An arginine is the residue to watch at this site: it sits on an exposed loop of the target, long and positively charged, with two more arginines close by. The target is an S24 family peptidase from an unclassified *Novosphingobium*, and the chain shown may be only one domain of it. The binder is a nanobody of 117 residues. Structures and binding effects alike were computed by models, and none were measured.

The target reads: MRAHWVDVPRLALDASAGPGATAGGEQPFGALRFSHDWLRSMGLNSADLTTIAVAGDSMHPVLNDGDEILVDRSRRALRDGIHVVRVGDHVLVKRIDMGHPGRVRLKSDNPAYDPIDLAPEDVTVIGRVVWKGGRL
The starting nanobody reads: QVQLQESGGGLVQAGGSLRLSCKASGITEDFHIVTWYRQAPGKERELVALIMKNGSKATVDSVKGRFTISRDNVQNTVYLEMNNLKPEDTAVYYCNAEDQHGRQSYWGQGTQVTVSS

Modelled complex:
Amino acid sequence: MRAHWVDVPRLALDASAGPGATAGGEQPFGALRFSHDWLRSMGLNSADLTTIAVAGDSMHPVLNDGDEILVDRSRRALRDGIHVVRVGDHVLVKRIDMGHPGRVRLKSDNPAYDPIDLAPEDVTVIGRVVWKGGRL
Amino acid sequence: QVQLQESGGGLVQAGGSLRLSCKASGITEDFHIVTWYRQAPGKERELVALIMKNGSKATVDSVKGRFTISRDNVQNTVYLEMNNLKPEDTAVYYCNAEDQHGRQSYWGQGTQVTVSS
């Protein structure tokens, strides 16, 4: 069997542009491609995946500015671990901590940032972060 | 109960255009994410494009520049504009919509797109 390469599209977090912007905002570079077999060996289905570029340092040192993260959108439960979440209209990369009954704590791995405590209904999980790639 | 209906499929010659619609009924809440998938016979289902409530989008490279996803939150309708269609775009196209909390998703029945050479 020949190697299969699959596109995993980047979710452009600034795609909702102001007046006159192109749909989805133009992306200056294409999506990352991954080996189909490699994804399957990690238990991942390409149809469930997007990538997101990390902005800022709130997840330093685990995720750094400019890192590309692979997000599994089939995993949307509120669980411990690093997730991409929506709060209001904002999309954030945070570590979910479910250790406080009835609450969702969104933590930054960078200790300079304070945790955010929310009711479960105020947090929408986009997906679980399952891989990262970054420039050293 | 939420119902999704895809429409706009059909037979078109290569180079042609179609606009697919995914319209929701039975719920008044805005959907969190709506995704278009496609599946050709004998192939795995693949993601084509998705759009979030705030307008953020993702589109696979194989259709970038040819397909455009958009949404009308007032009418709870998501569109997939497909231009410069190629025979390899032949597939059943499905929409999937996640509820506003991302906890439940719904599938449409699919709409056939056939591109003749």
């Amino acid at each position: 069997m020949r190697a299969h390469w699959v596109d995993v599209p980047r979710l452009a977090l600034d795609a909702s542009a102001g007046p006159g912007a192109t749909a989805g905002g133009e992306q200056p570079f294409g999506a990352l491609r991954f080996s189909h077999d490699w994804l399957r060996s990690m238990g991942l289905n390409s149809a469930d995946l997007t990538t997101i570029a990390v902005a800022g340092d709130s997840m330093h040192p685990v995720l750094n500015d400019g890192d590309e993260i692979l997000v599994d959108r089939s995993r949307r439960a509120l669980r411990d671990g690093i997730h991409v979440v929506r709060v209001g209209d904002h999309v954030l990369v945070k570590r979910i901590d479910m250790g406080h009954p009835g609450r969702v704590r969104l933590k930054s791995d960078n200790p300079a940032y304070d945790p955010i405590d929310l009711a479960p209904e105020d947090v929408t999980v986009i997906g679980r972060v399952v891989w990262k790639g970054g420039r050293l | 109960q939420v119902q999704l209906q895809e429409s706009g499929g059909g037979l078109v010659q290569a180079g042609g255009s179609l606009r697919l619609s995914c319209k929701a009924s039975g719920i008044t809440e805005d959907f969190h994410i709506v995704t278009w998938y496609r599946q050709a016979p004998g192939k795995e289902r693949e993601l084509v494009a998705l759009i979030m409530k705030n307008g953020s989008k993702a589109t696979v490279d194989s259709v970038k520049g040819r397909f455009t996803i958009s949404r009308d939150n007032v009418q709870n309708t998501v569109y997939l504009e497909m231009n410069n269609l190629k025979p390899e775009d032949t597939a059943v196209y499905y929409c999937n919509a996640e509820d506003q909390h991302g906890r439940q998703s719904y599938w449409g029945q699919g709409t056939q797109v056939t591109v003749s050479s």

Residues are numbered sequentially along each chain. The arginine is the target's Arg73, and its neighbors are Arg76, also in a loop, and Arg86, on a strand. In the starting model, the binder met Arg73 with Thr35 of CDR1, which hydrogen-bonded to it, Leu50 of CDR2, which packed against it, and Glu98 of CDR3, which formed salt bridges with both Arg73 and Arg76. His32 of CDR1 covered Arg86, Thr124 and Ile126. The rest of CDR2 ran along a target loop from Pro9 to Asp14, a mostly nonpolar stretch with an acid at its end. That was the first incumbent, and each step was compared with the incumbent of its moment.

The first step was Leu50Tyr + Glu98Asp, and predicted affinity decreased sharply. The incumbent was kept. Leu50 had packed on the target's Arg73, while Glu98 had paired its charge with Arg73 and Arg76. The model could not place the variant reliably, so there were no new contacts to compare. Aspartate keeps the negative charge but is shorter than glutamate, which may have weakened that pairing; the tyrosine could equally have been at fault.

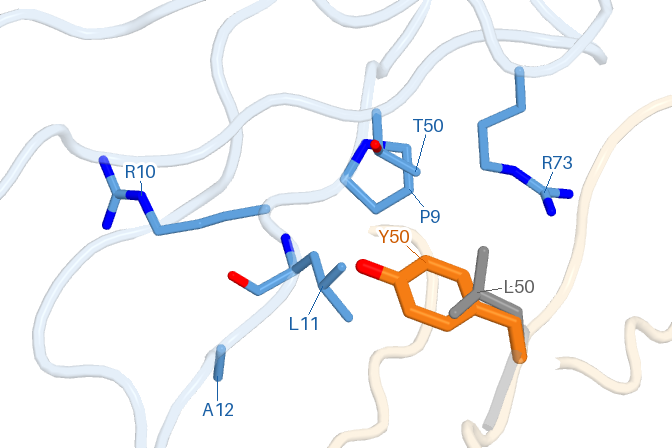
Leu50Tyr laid onto the earlier design's pose, with the old side chain in gray, the new one in orange and target residues including Arg73, Thr50 and Leu11 in blue. In every panel, a dashed line is a polar contact in that particular model; the text follows the consensus of the predictions, so the two can differ.

The next step joined Leu50Trp + Ala58Leu. Predicted affinity decreased by a large margin, and the incumbent stayed. Ala58, in CDR2, had rested its small side chain on the target's Pro9 and Leu11. Both edits kept the surface nonpolar but made it bulkier, so crowding is a plausible reason. No trustworthy placement came back to test that idea.

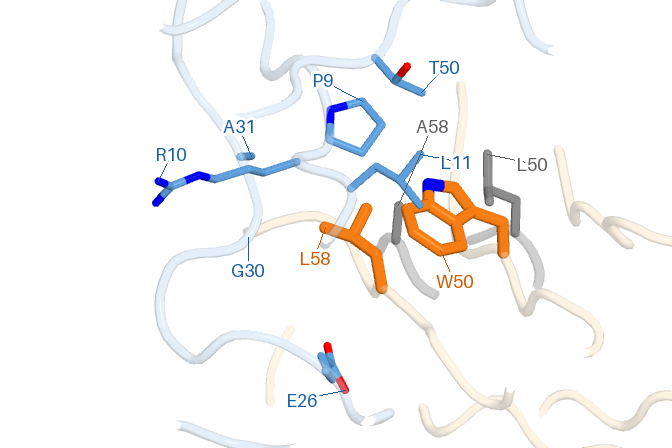
Leu50Trp and Ala58Leu, shown with target residues including Pro9, Leu11 and Thr50.

Then came Leu50Tyr + Asn54Asp, and predicted affinity decreased steeply. The incumbent did not change. Asn54 sits in CDR2, where its side chain had hydrogen-bonded to the backbone of the target's Asp89. Aspartate is close to asparagine in size but lacks the amide and carries a negative charge, which probably suits a spot beside an acidic residue less well. With Leu50 altered too, and the pose uncertain, the loss cannot be assigned to either edit.

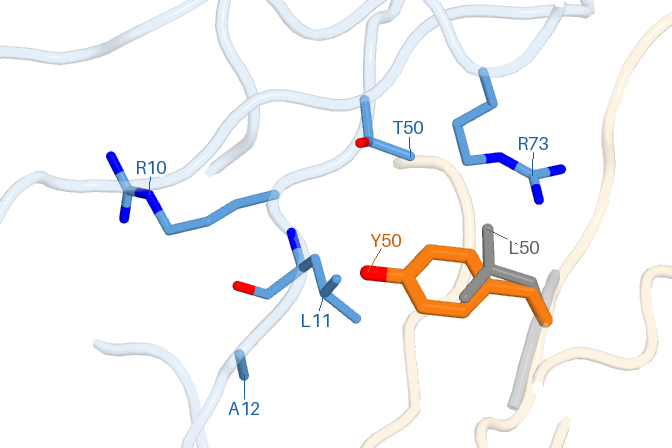
Leu50Tyr laid onto the earlier design's pose, with target residues including Arg73, Thr50 and Leu11.

Leu50Phe + Gly55Pro made up the following step. It too lowered predicted affinity greatly, leaving the incumbent in place. Gly55, in CDR2, had made only slight contact with the target's Ala15, so little direct contact was at stake there. Proline is far more rigid than glycine, however, and may have disturbed the loop's shape. The model gave no dependable interface for the pair.

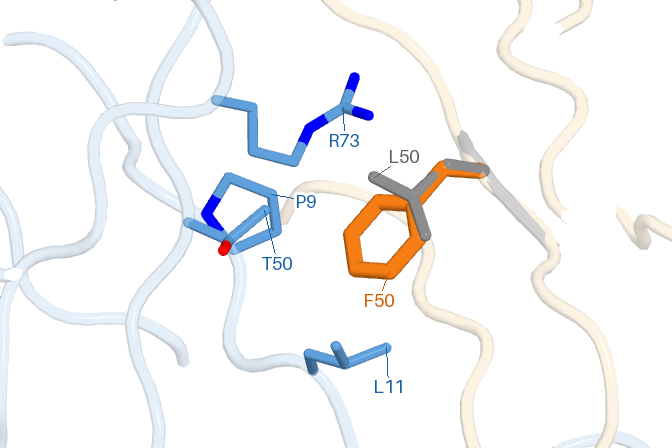
Leu50Phe laid onto the earlier design's pose, with target residues including Arg73, Thr50 and Leu11.

In the next step, Thr35Glu + Asn54Thr, predicted affinity decreased heavily, and the incumbent carried on. Thr35 had hydrogen-bonded to the target's Arg73. Glutamate there should attract an arginine, so simple charge does not explain the result. At position 54, threonine, like the aspartate seen earlier, lacks asparagine's amide, which may have cost the link to the Asp89 backbone. The variant's own contacts could not be read with confidence.

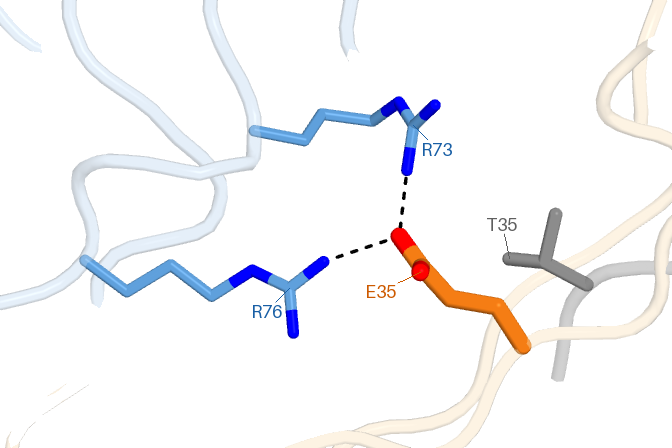
Thr35Glu, shown with the target's Arg73 and Arg76.

Leu50Pro + Thr59Asp followed, and predicted affinity decreased drastically. The incumbent held. Thr59, at the end of CDR2, had only grazed the target's Pro9. Leu50 had the more substantial role, packing on Arg73, and proline offers a smaller, stiffer side chain for that job. This is a tentative reading, since the modelled complex was unreliable and the new aspartate was present as well.

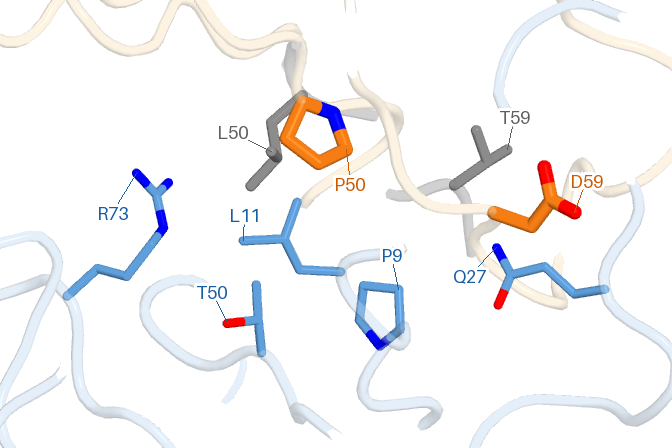
Leu50Pro and Thr59Asp laid onto the earlier design's pose, with target residues including Arg73, Pro9 and Leu11.

Leu50Asp + Gly102Phe was the step after that. Predicted affinity decreased severely, so neither edit was kept. An aspartate at position 50 would bring a negative charge toward Arg73, yet this attraction did not rescue the variant. Gly102, in CDR3, had used its backbone to hydrogen-bond with the target's Arg76. Phenylalanine puts a large ring where there had been no side chain, and that may have displaced the loop, though no settled pose showed it.

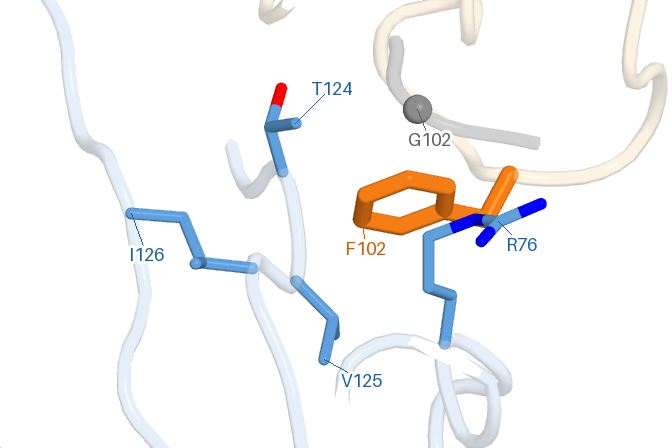
Gly102Phe laid onto the earlier design's pose, with target residues including Arg76, Thr124 and Ile126.

The next step was Gly55Tyr + Ser56Met, and predicted affinity increased clearly. Both edits entered the incumbent. Ser56, in CDR2, had hydrogen-bonded through its side chain to the backbone of the target's Ala12 and Leu13, and had packed on Leu13. Met56 gave up those hydrogen bonds and packed on Leu11, Ala12, Leu13 and Val91 instead. All four are nonpolar, so a long nonpolar side chain is a likely match. Tyr55 made only glancing contact with Ala12, Leu13 and Asp14, and its share in the gain was unclear at this point.

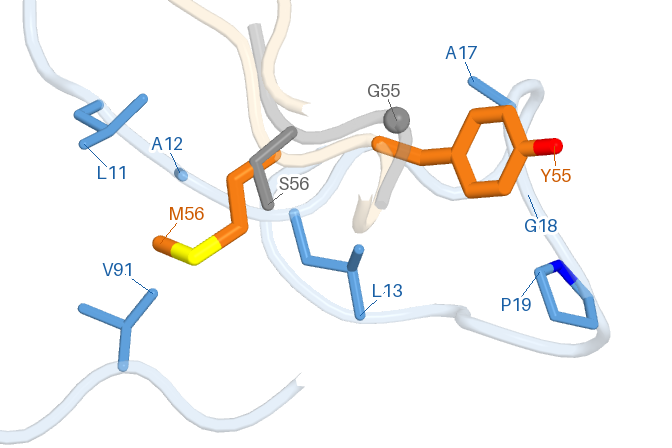
Gly55Tyr and Ser56Met, shown with target residues including Leu11, Ala12, Leu13 and Val91.

Tyr55Gly + Thr59Met came next, returning position 55 to its original glycine. Predicted affinity increased again, by a clear amount, and the incumbent now held Gly55, Met56 and Met59. Gly55 made light contact with the target's Leu13 alone, and Met59 brushed Pro9 much as Thr59 had. These contacts do not explain the gain. They do show that Tyr55 could be dispensed with in this combination, while the benefit of Met59 was not isolated.

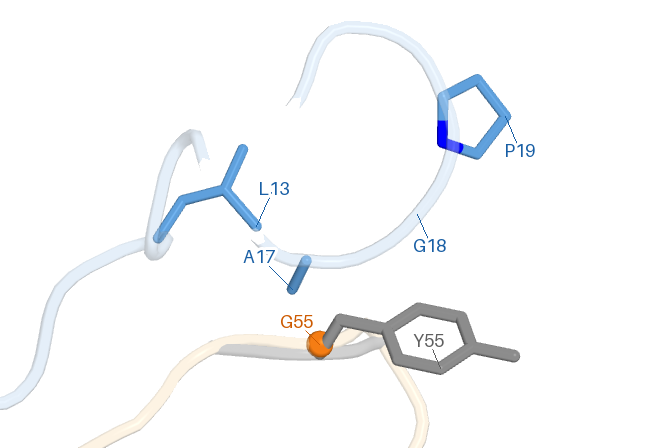
Tyr55Gly, shown with target residues including Leu13, Ala17 and Pro19.

With that incumbent, the following step was His32Asn + Arg103Glu. Predicted affinity decreased profoundly, and the edits were dropped. His32 had both hydrogen-bonded to the target's Arg86 and packed on Arg86, Thr124 and Ile126. Asparagine is polar but smaller and has no aromatic ring, so it probably covers that patch less well. Arg103, in CDR3, had hydrogen-bonded through its side chain to the backbone of Pro120, and glutamate reversed its charge. The model was unsure of the whole arrangement, so the two effects remain tangled.

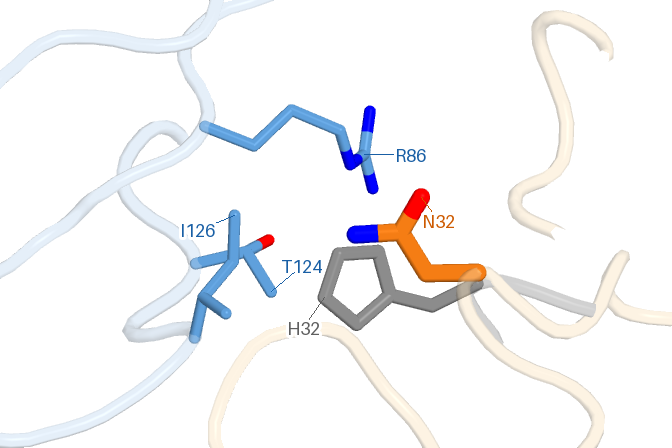
His32Asn laid onto the earlier design's pose, with the target's Arg86, Thr124 and Ile126.

Lys57Met + Gly102Ser was next, and predicted affinity decreased very markedly. The incumbent remained. In that incumbent Lys57, in CDR2, shared a backbone-to-backbone hydrogen bond with the target's Ala12, and its side chain formed a salt bridge with Asp14. Methionine has similar length but no charge, so losing the salt bridge is a reasonable suspect. Serine at 102 was a small change, but it still added a side chain where glycine had none. No firm pose separated the two.

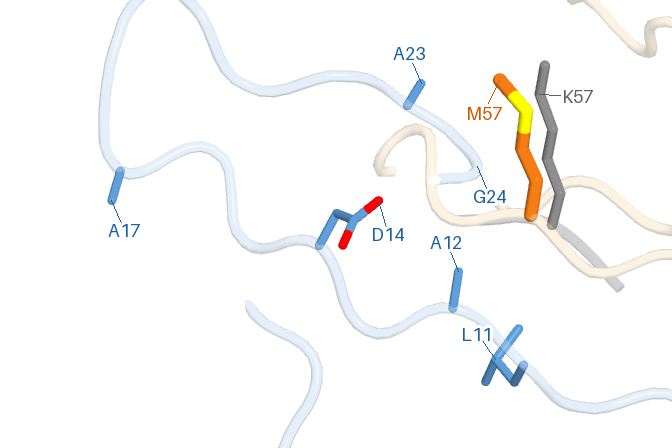
Lys57Met, shown with target residues including Asp14, Ala12 and Leu11.

The step that followed, Leu50Phe + Lys57Glu, saw predicted affinity decrease enormously, and the incumbent was unchanged. Lys57 had faced the acidic Asp14 with a positive charge. Glutamate would set like charge against like, a probable source of repulsion. Phenylalanine had also replaced the leucine on Arg73, and without a credible interface its contribution could not be told apart.

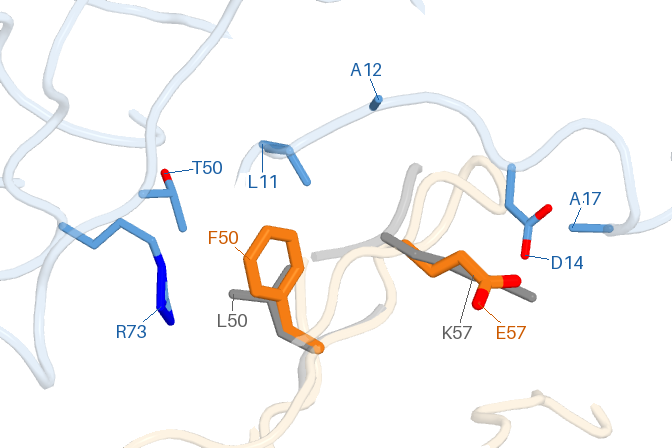
Leu50Phe and Lys57Glu laid onto the earlier design's pose, with target residues including Asp14, Ala12 and Arg73.

Thr35Pro + Lys57Thr was then tested, and predicted affinity decreased by a wide margin. The incumbent went forward as it was. Threonine at 57 is neutral and shorter than lysine, so the salt bridge with the target's Asp14 was probably lost. Proline at 35 has no side-chain hydroxyl with which to replace threonine's hydrogen bond to Arg73. Either change could matter, and the uncertain model did not say which.

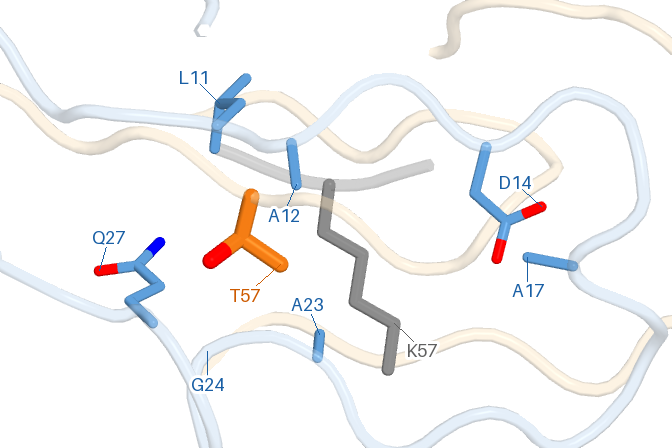
Lys57Thr, shown with target residues including Asp14, Ala12 and Leu11.

Met56Ile + Ser105Leu was the next step. Predicted affinity decreased strongly, and Met56 stayed in the incumbent. This time the model did produce a readable interface. Ile56 still packed on the target's Leu11, Leu13 and Val91 but lost Ala12. Leu105, in CDR3, packed on Arg76, which Ser105 had only skimmed. The binder's Asp61 gained packing on Ala31, and its Lys53 no longer sat close to the like-charged Arg86. One lost contact set against these changes does not account for so large a drop.

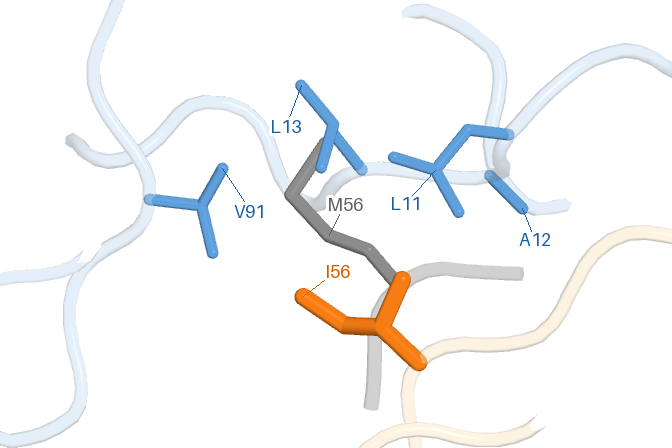
Met56Ile, shown with the target's Leu11, Ala12, Leu13 and Val91.

Thr35Asp + Leu50Thr came after it, and predicted affinity decreased massively. The incumbent was retained. Both positions had met the target's Arg73, one by a hydrogen bond and the other by packing. Threonine at 50 is smaller and more polar than leucine, so it likely packs less well. Aspartate at 35, like glutamate before it, was no help despite its opposite charge, and the contacts offer no clear reason. The placement was again too doubtful to interpret.

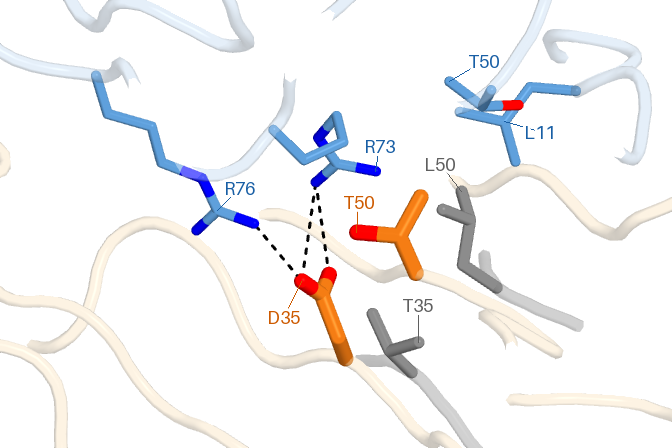
Thr35Asp and Leu50Thr, shown with target residues including Arg73, Arg76 and Leu11.

Thr35Val + Glu98Trp was the last step, and predicted affinity decreased hugely. The edits were not adopted. Valine is close to threonine in size but cannot make its side-chain hydrogen bond to Arg73. Tryptophan removed the negative charge that Glu98 had offered to Arg73 and Arg76, so the loss of charge pairing is a sensible inference. No reliable pose showed what replaced it.

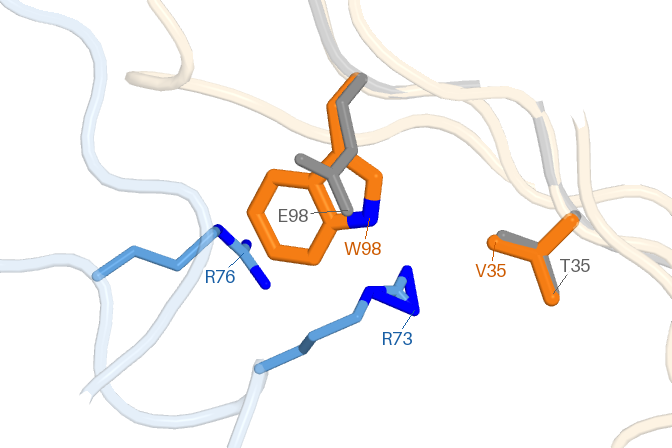
Thr35Val and Glu98Trp laid onto the earlier design's pose, with the target's Arg73 and Arg76.

The overall best was therefore the incumbent formed by Tyr55Gly + Thr59Met. It differed from the starting design only by Ser56Met and Thr59Met, and its predicted affinity was far higher than the start's.

The final nanobody reads: QVQLQESGGGLVQAGGSLRLSCKASGITEDFHIVTWYRQAPGKERELVALIMKNGMKAMVDSVKGRFTISRDNVQNTVYLEMNNLKPEDTAVYYCNAEDQHGRQSYWGQGTQVTVSS

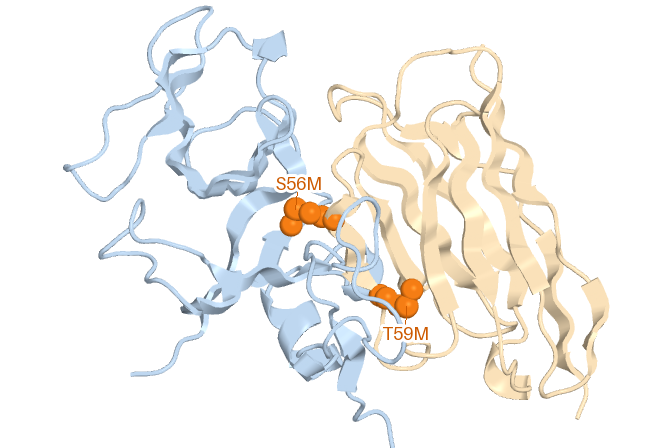
The whole final complex, with the target in pale blue, the binder in pale orange and the side chains that differ from the start as orange spheres.

What, then, does this target want from a binder? The predictions favor meeting its arginines with several kinds of side chain at once. Glu98 supplies negative charge to Arg73 and Arg76, and neither a shorter acid nor an aromatic was an improvement. Thr35 adds a hydrogen bond to Arg73, and acids, proline and valine all fared worse there. Leu50 packs on Arg73; aromatic, acidic, proline and threonine replacements all accompanied large predicted losses. His32 suits the patch around Arg86, where asparagine did not do as well.

Along the target's Leu11 to Leu13 loop and Val91, the predictions favor a long, flexible nonpolar side chain, which Met56 provides. Next to it, a positive charge at 57 suits Asp14, and neutral or negative replacements are best avoided. Asn54 is worth keeping for the Asp89 backbone, as are the small Ala58 against Pro9 and Leu11 and the bare Gly102 beside Arg76. At 55, glycine served in the best design and proline appeared in a poor one. At 59, methionine was accepted and aspartate was not, though the contacts do not say why.

One doubt runs through all of this. Every step changed two positions together, so most of these lessons describe pairs, and single edits would be needed to separate them.